Researcher: The target is a peptidase S9 prolyl oligopeptidase catalytic domain-containing protein from Clostridia: MTMEKIMNAENLRRFAYVNDEIVKKPIKGIVIFFVGLGGCSMYDKSNEMGEFYADKGILFVIPYHNPWAWMNKQTVDFTDEILDVLFEKHDLSEGTPIVSSGGSMGGLSALVYTAYAKRTPSSCVANCPVCDLPYHYTERPDLPRTLYTAFASYEGNFEDALRSASPYHLVDKLPKETEYTIFHCEKDEAVNIDKHSNRLTAKMKEAGFNITYYTVPDRGHCDLGEIYDPMYDEKTVEGATRS

The starting design is a 73-residue minibinder: MRRFRTLEELLEYAGELLEENIDANPEVARAVRAFLAELQRQYIRSLATPEEYFEIMEDLNARLKQLLEDARR

A model of the two together, with the target as the first chain:
């Protein structure tokens, strides 16, 4: 893997959606949104969320990583480079708050990126995250091929590869200075709440992390509903505007 | 050999191939892992230079064809 820089201010939109053409100045912070499992074509031409964050002076970023990324090393490096470009392009202070966010695989990504990021996110907000990747490997029959693909370049055995991107197994690497917010729907049949967020949040609370956990009754995977959807958004805005 | 039109199709096929061989055929699995590593590098290149996408796909299909021929030996 080369660490060559391929991104710059002119070509950045080839690698990520960014709302920086419409963001209200001064820029107060950054929200990164990691997409779920499904495709390298998860680029988003829509900018509805981009407009929402822009009105609040927040840079909104959706990295166009490959479809089965599982926040592997390539994806961490990819995301770090996007932020390097944005910090330089907009002359952001190194204290500019960064919120790591996403749902499902993107929720795993938000947590894992927080553990490995060059610039430690001040806040991590995850919706129904995959938290135990070795367990998730067994949770659905289509998952193994995506995981073998994501970690094909990993130096070591496959179990260690899964653990390297598994929030439950990364608690010792997660920064304690970061504020964590996790939502999980109680009826989630894609990412079982008992096997994922219940276990992770218990482990993090026992270890003394700053973590808030919302369990969402009577709803399925990532479907936060009219009460909790605004709370998710509020947490990302608070994280990105906190001085 | 099946000829793939997108990087996503190659990821899916090669991932299945790795899964099928990872325990049973270590030398084939090693070759498939090397291919997947190159594919992931070319994915990033395809974002940087989208005009080269067709050439990237031609090269990857040729590499996969060679890999499969070597595995049948």
């Amino acid at each position: 893997m080369t660490m060559e820089k391929i991104m710059n201010a002119e070509n950045l939109r080839r690698f990520a959606y960014v709302n920086d053409e419409i963001v209200k100045k001064p820029i107060k912070g950054i929200v990164i949104f990691f997409v779920g499992l499904g495709g390298c074509s998860m680029y988003d031409k829509s900018n509805e969320m981009g407009e929402f964050y822009a009105d609040k002076g927040i840079l909104f970023v959706i990295p166009y990583h490959n479809p089965w990324a599982w926040m592997n090393k390539q994806t961490v490096d990819f995301t770090d480079e996007i932020l390097d470009v944005l910090f330089e392009k907009h002359d952001l202070s190194e204290g500019t708050p960064i919120v790591s966010s996403g749902g499902s695989m993107g929720g795993l990504s938000a947590l894992v990126y927080t553990a490995y990021a060059k610039r430690t996110p001040s806040s991590c907000v995850a919706n129904c995250p995959v938290c135990d990747l070795p367990y998730h490997y067994t949770e659905r029959p289509d998952l193994p091929r995506t995981l073998y693909t994501a970690f094909a370049s990993y130096e070591g055995n496959f179990e260690d590869a899964l653990r390297s991107a598994s929030p439950y197994h990364l608690v010792d690497k997660l920064p304690k200075e970061t504020e964590y917010t996790i939502f999980h729907c109680e009826k989630d049949e894609a990412v079982n709440i008992d096997k994922h967020s219940n276990r992770l949040t218990a482990k993090m609370k026992e270890a003394g992390f700053n973590i808030t956990y919302y369990t969402v009754p009577d709803r399925g995977h990532c479907d936060l509903g009219e009460i909790y959807d605004p709370m998710y958004d509020e947490k990302t805005v608070e994280g990105a505007t906190r001085s | 050999m099946r000829r793939f039109r997108t990087l996503e199709e190659l990821l899916e096929y090669a991932g299945e191939l790795l899964e099928e061989n990872i325990d049973a055929n270590p030398e084939v699995a090693r070759a498939v892992r090397a291919f997947l590593a190159e594919l992931q590098r070319q994915y990033i290149r395809s974002l940087a230079t989208p005009e080269e996408y067709f050439e990237i796909m031609e090269d990857l299909n040729a590499r996969l064809k060679q890999l499969l021929e070597d595995a049948r030996r």

Where do they meet?

Modeller: The binder's first helix lies against target W68, R145, Y148 and T149. Its second runs from target A152 past N66, P67 and Q74 to F78 and F15, and its third reaches target R14. All the structures here are predictions, and the binding outcomes are computed from them, not measured.

Researcher: What do E8D and Q40H do to the binder?

Modeller: E8, in the first helix, only grazes target C40 and P67, while Q40, in the second, hydrogen-bonds with target Q74 and the T149 backbone. Predicted binding is much weaker, and no reliable pose emerges. Histidine may fail to reproduce glutamine's bonds, but this round cannot separate the edits.

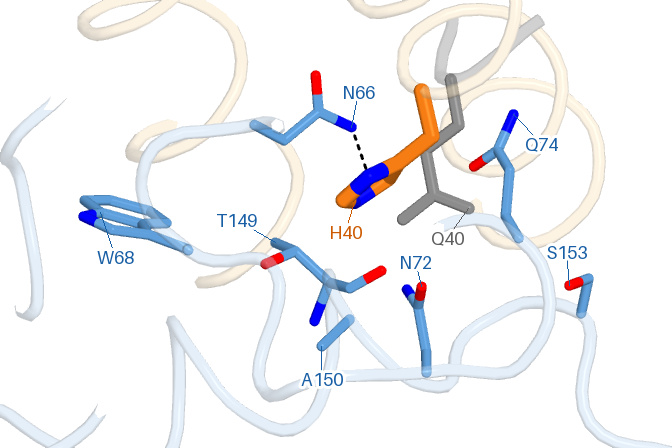
Q40H is shown with the old side chain gray, the new one orange, and target residues, including N66, Q74 and T149, blue. In every panel, a dashed line is a polar contact in that particular model; some don't hold up in repeat predictions, and the text doesn't count them.

Researcher: And R41E on its own?

Modeller: R41, in the second helix, brushes target Q74. Computed binding goes down. The glutamate grazes target S153, and the binder shifts, gaining contacts that include a salt bridge from its E52 to target R14. These contacts don't explain the decline.

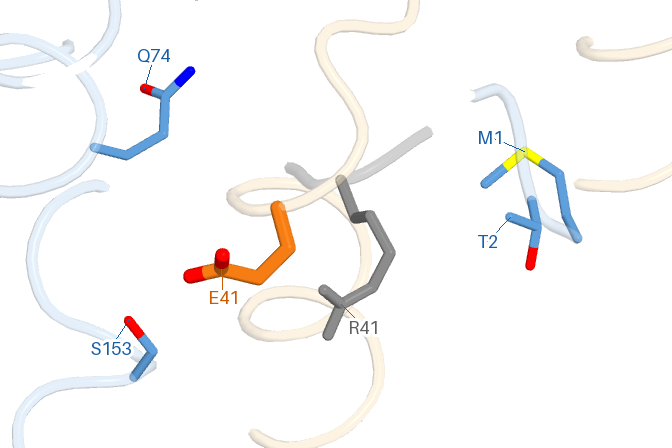
R41E is shown near target Q74 and S153.

Researcher: What about L47D?

Modeller: L47, further along that helix, rests against target F15 and F78. Predicted binding is far weaker, with no dependable placement of the binder. Burying a carboxylate against two aromatic rings probably strips it of water without offering a polar partner.

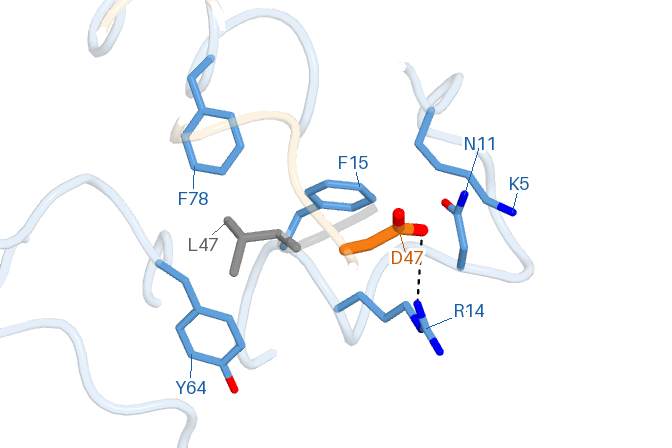
L47D is shown with target F15, Y64 and F78.

Researcher: How do E19R and L36D fare together?

Modeller: E19, in the first helix, touches target Y148, and L36, in the second, sits against target T149 and A152. Computed binding goes down sharply, so the starting sequence remains the working design. The pose is too uncertain to read. A charge beside alanine's methyl group could be costly, though neither edit is isolated.

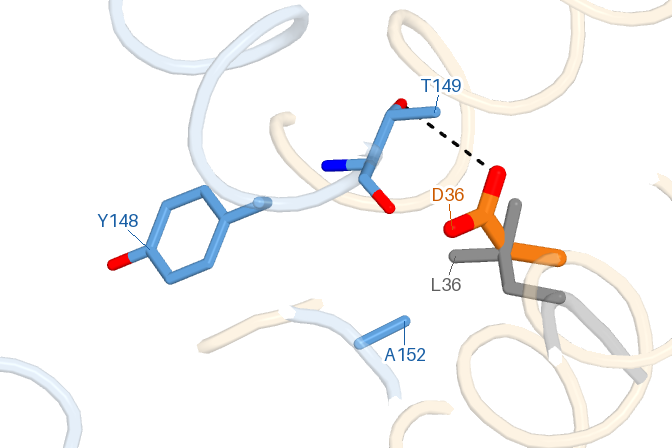
L36D is shown beside target Y148, T149 and A152.

Researcher: What happens with L11M?

Modeller: L11, in the first helix, lies against target W68 and T149, with a backbone hydrogen bond to the latter. Predicted binding is stronger, and the edit enters the working design. Methionine keeps those contacts and adds target N66 and P67. Its longer, flexible side chain probably fills this patch better.

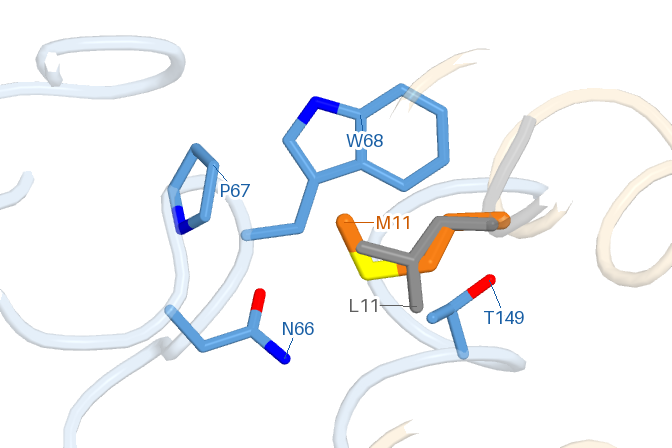
L11M is shown among target N66, P67, W68 and T149.

Researcher: And M11W with R41G?

Modeller: M11 spans the patch just described, while R41 skims target Q74. Computed binding goes down steeply, and both edits are dropped. Tryptophan loses target P67 and the bond to T149, while glycine still skims Q74. The rigid ring may fit poorly, or glycine may loosen the binder's helix.

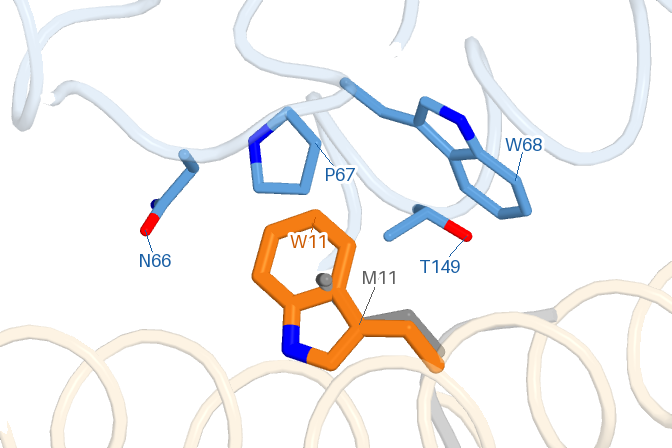
M11W is shown with target N66, P67, W68 and T149.

Researcher: What comes of E16S with R33L?

Modeller: E16, in the first helix, forms a salt bridge with target R145. R33, in the second, hydrogen-bonds to the target backbone at A152 and Y154. Computed binding goes up, and both edits carry forward. S16 scarcely reaches target R145, but binder E19 now bonds to that residue's backbone. L33 and binder A37 settle against target A152, and Q40 trades its bond to target T149 for one to N66. Nonpolar cover may suit A152, though the credit belongs to the pair.

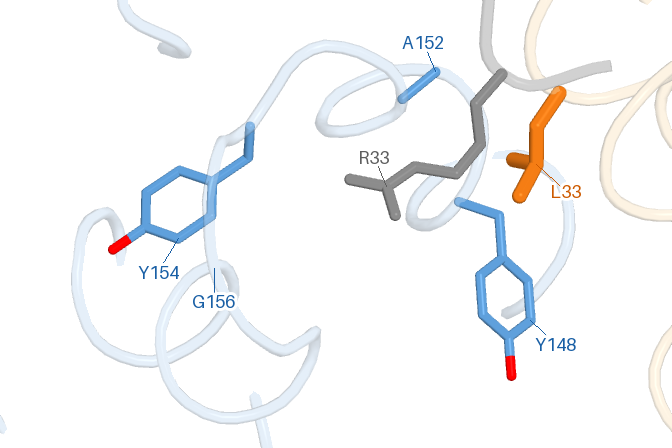
R33L is shown near target Y148, A152 and Y154.

Researcher: What do E12I and Y43W do?

Modeller: E12, in the first helix, touches target W68 and now forms a salt bridge with R145. Y43, in the second, leans on target N66 and P67. Predicted binding is weaker than for the working design. I12 retains only W68, while W43 adds target C40, H65 and a bond to Y64's backbone. Binder Q40 loses target N66. That loss and the missing salt bridge may outweigh the larger ring's reach.

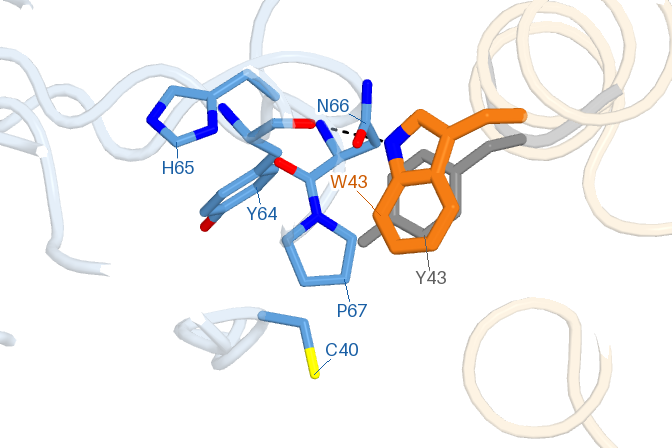
Y43W is shown with target C40, Y64, H65, N66 and P67.

Researcher: How about G15D?

Modeller: G15, in the first helix, makes only glancing contact with target W68 and R145. This edit leaves predicted binding much weaker. Aspartate gains a salt bridge to R145, but binder E19 loses its backbone bond there, M11 loses target P67, and Q40 loses its bond to target N66. The added side chain may crowd a spot where glycine allows a close approach.

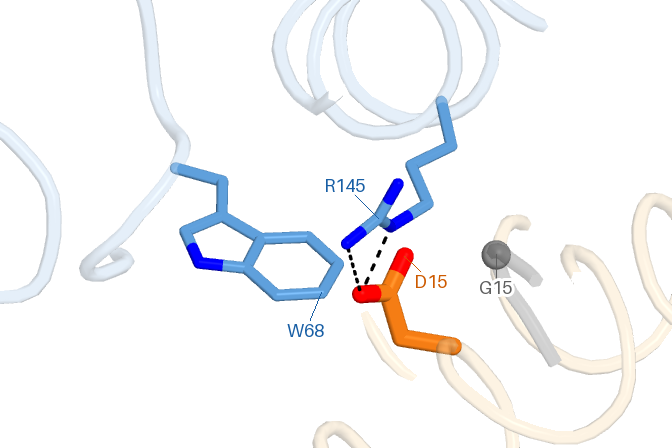
G15D is shown beside target W68 and R145.

Researcher: And M11T with Y43L?

Modeller: M11 contacts target P67, W68 and T149, and Y43 contacts target N66 and P67. Computed binding goes far down, without a trustworthy pose, so the working design stands. Shortening both side chains plausibly uncovers the target loop around P67, although their separate effects are unknown.

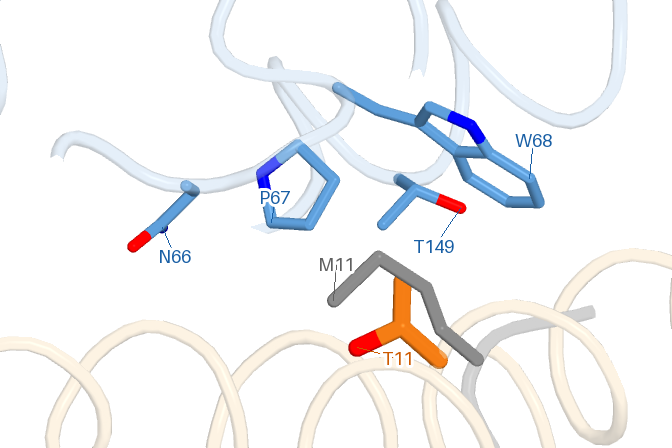
M11T is shown near target P67, W68 and T149.

Researcher: What about E19V with R41D?

Modeller: E19 holds target R145 through a salt bridge and a bond to its backbone, while R41 lightly touches target Q74 and S153. Predicted binding is stronger, so both join the working design. V19 rests against target P144 and R145, and D41 hydrogen-bonds to target Q74. Valine may suit the proline ring and arginine's hydrocarbon stem, and aspartate may meet Q74 at a better distance than glutamate does. Either edit could be responsible.

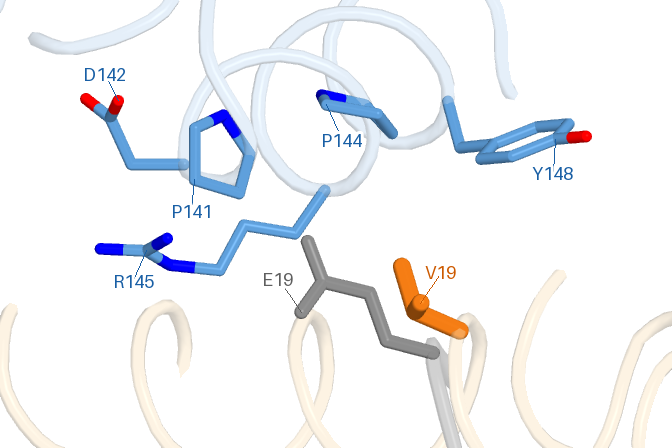
E19V is shown with target P144, R145 and Y148.

Researcher: What does Q40N do?

Modeller: Q40 now makes backbone hydrogen bonds with target N66 and Q74, bonds further to N66 and N72, and nestles against N66 and T149. Computed binding goes down a long way. Asparagine bonds instead to target T149, A150 and S153, and the binder moves, losing D41's bond to target Q74 and Y43's hold on target N66 and P67. One carbon shorter, the amide probably cannot reach the same partners.

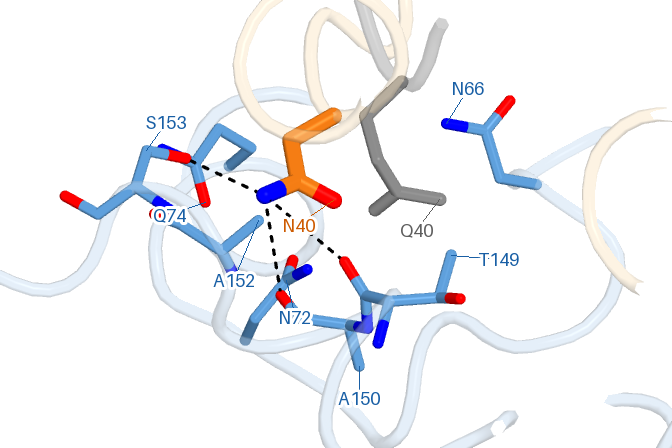
Q40N is shown among target N66, N72, T149, A150 and S153.

Researcher: And F4Q with E12I?

Modeller: F4, in a binder loop, has no consistent target contact, and E12 meets target W68 and R145. Predicted binding is far weaker. Q4 also stays off the target, I12 again loses the salt bridge, and binder Q40 loses a bond to target N66. The bridge may matter, but replacing F4 could also disturb the binder's own fold.

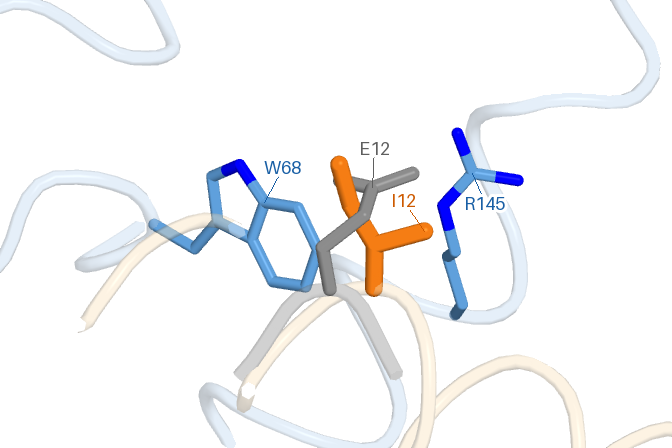
E12I is shown beside target W68 and R145.

Researcher: How does Q40D fare?

Modeller: Q40 ties together target N66, N72, Q74 and T149. With aspartate there, computed binding goes down heavily. The binder repositions, leaving D40 in faint contact with target Q74 and the target's first three residues, while binder M11 loses target P67 and W68. Aspartate is shorter and its side chain cannot donate hydrogen bonds, so glutamine's length and amide may both count.

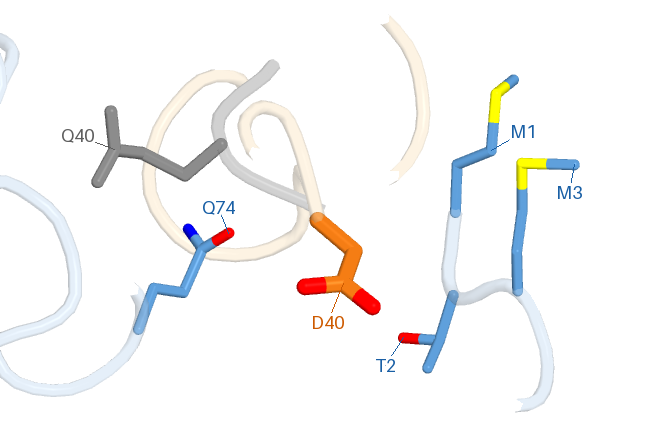
Q40D is shown near target M1, T2, M3 and Q74, with the old binder laid onto the new pose.

Researcher: What about F35Y and A37V?

Modeller: Both sit in the second helix, where F35 makes no lasting target contact and A37 fits against target A152. Predicted binding is much weaker. Y35 remains clear of the target, and V37 only skims target T149, A152 and S153. The pose changes, costing binder Q40 bonds to target N66 and N72. Valine may wedge the helix away, though tyrosine could instead alter the binder's internal packing.

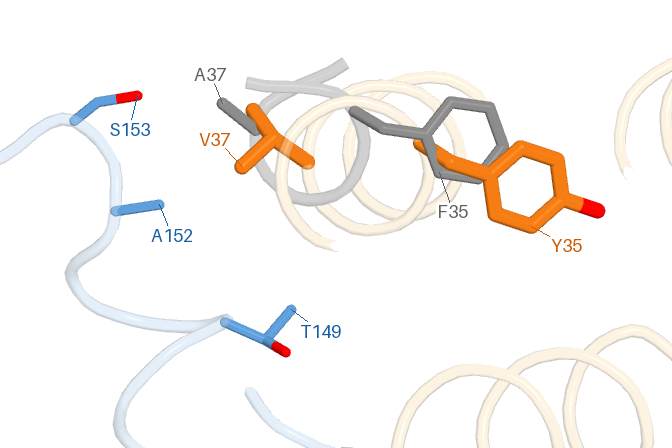
A37V and F35Y are shown with target T149, A152 and S153.

Researcher: What do E12I and Y43W do on the present working design?

Modeller: E12 still meets target W68 and R145, and Y43 target N66 and P67. Computed binding goes down again. W43 makes the same added contacts as before and binder S16 gains a hydrogen bond to target R145, but the salt bridge disappears and Q40 no longer lies against target N66 or T149. The repeat suggests that this pair unsettles Q40, without showing which edit does so.

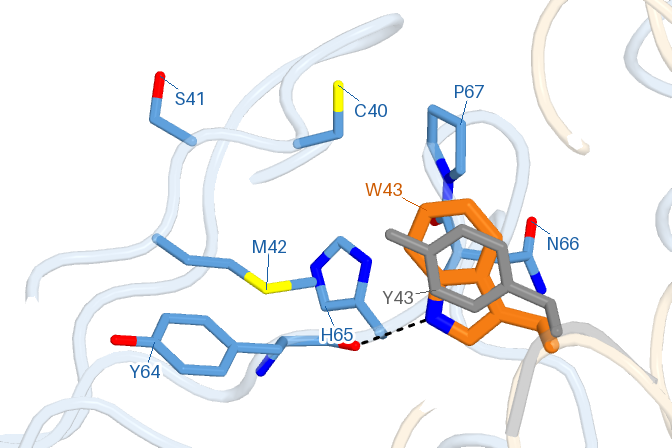
Y43W is shown near target C40, Y64, H65, N66 and P67.

Researcher: And Y43D?

Modeller: Y43 covers target N66 and P67. Predicted binding is far weaker, and the edit is not kept. D43 merely brushes target Q74 in a shifted pose, with binder M11 leaving target W68 and Q40 losing contacts with target N66. The aromatic ring probably steadies the binder on this loop as a small charged group cannot.

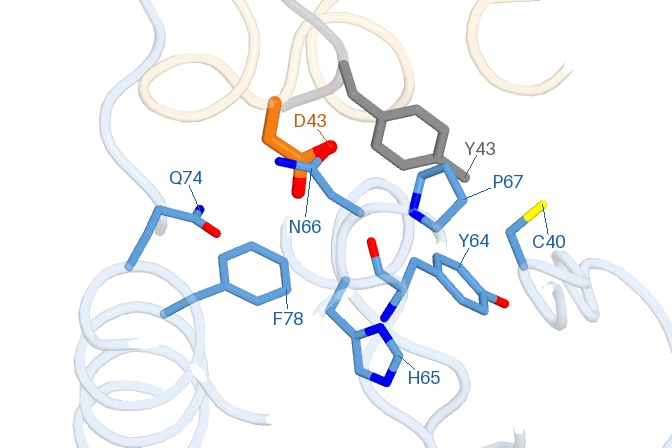
Y43D is shown with target N66, P67 and Q74.

Researcher: Which design comes out best overall?

Modeller: The one carrying L11M, E16S, E19V, R33L and R41D. Its predicted binding is much stronger than at the start, and its interface is modelled with confidence: MRRFRTLEELMEYAGSLLVENIDANPEVARAVLAFLAELQDQYIRSLATPEEYFEIMEDLNARLKQLLEDARR

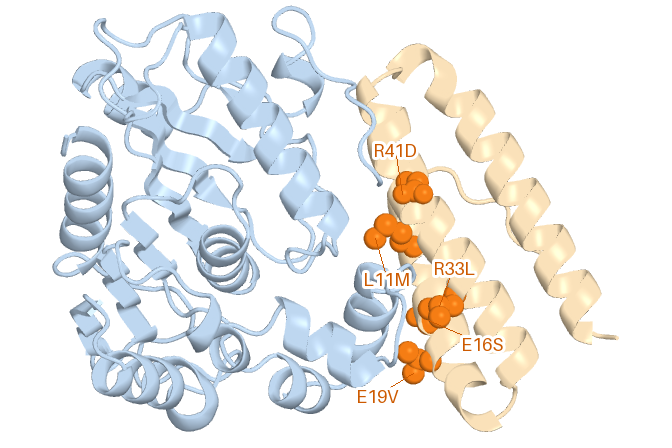
The final complex is shown with the target pale blue, the binder pale orange, and side chains that differ from the start as orange spheres.

Researcher: So what does this target want from a binder?

Modeller: The predictions favor glutamine at binder position 40, bonding with target N66, N72 and Q74, with a flexible methionine at 11 and tyrosine at 43 covering the target loop from N66 to W68. They favor a hydrophobic residue such as leucine at 47 against target F15 and F78. Paired edits give more tentative support to nonpolar side chains at 19, 33 and 36, alanine at 37, glutamate at 12 for target R145, and aspartate at 41 for target Q74.

They disfavor shortening binder Q40, putting aspartate at 43 or 47, and replacing the glycine at 15 with aspartate. An added salt bridge or a larger ring does not appear to help predicted binding when the surrounding contacts give way.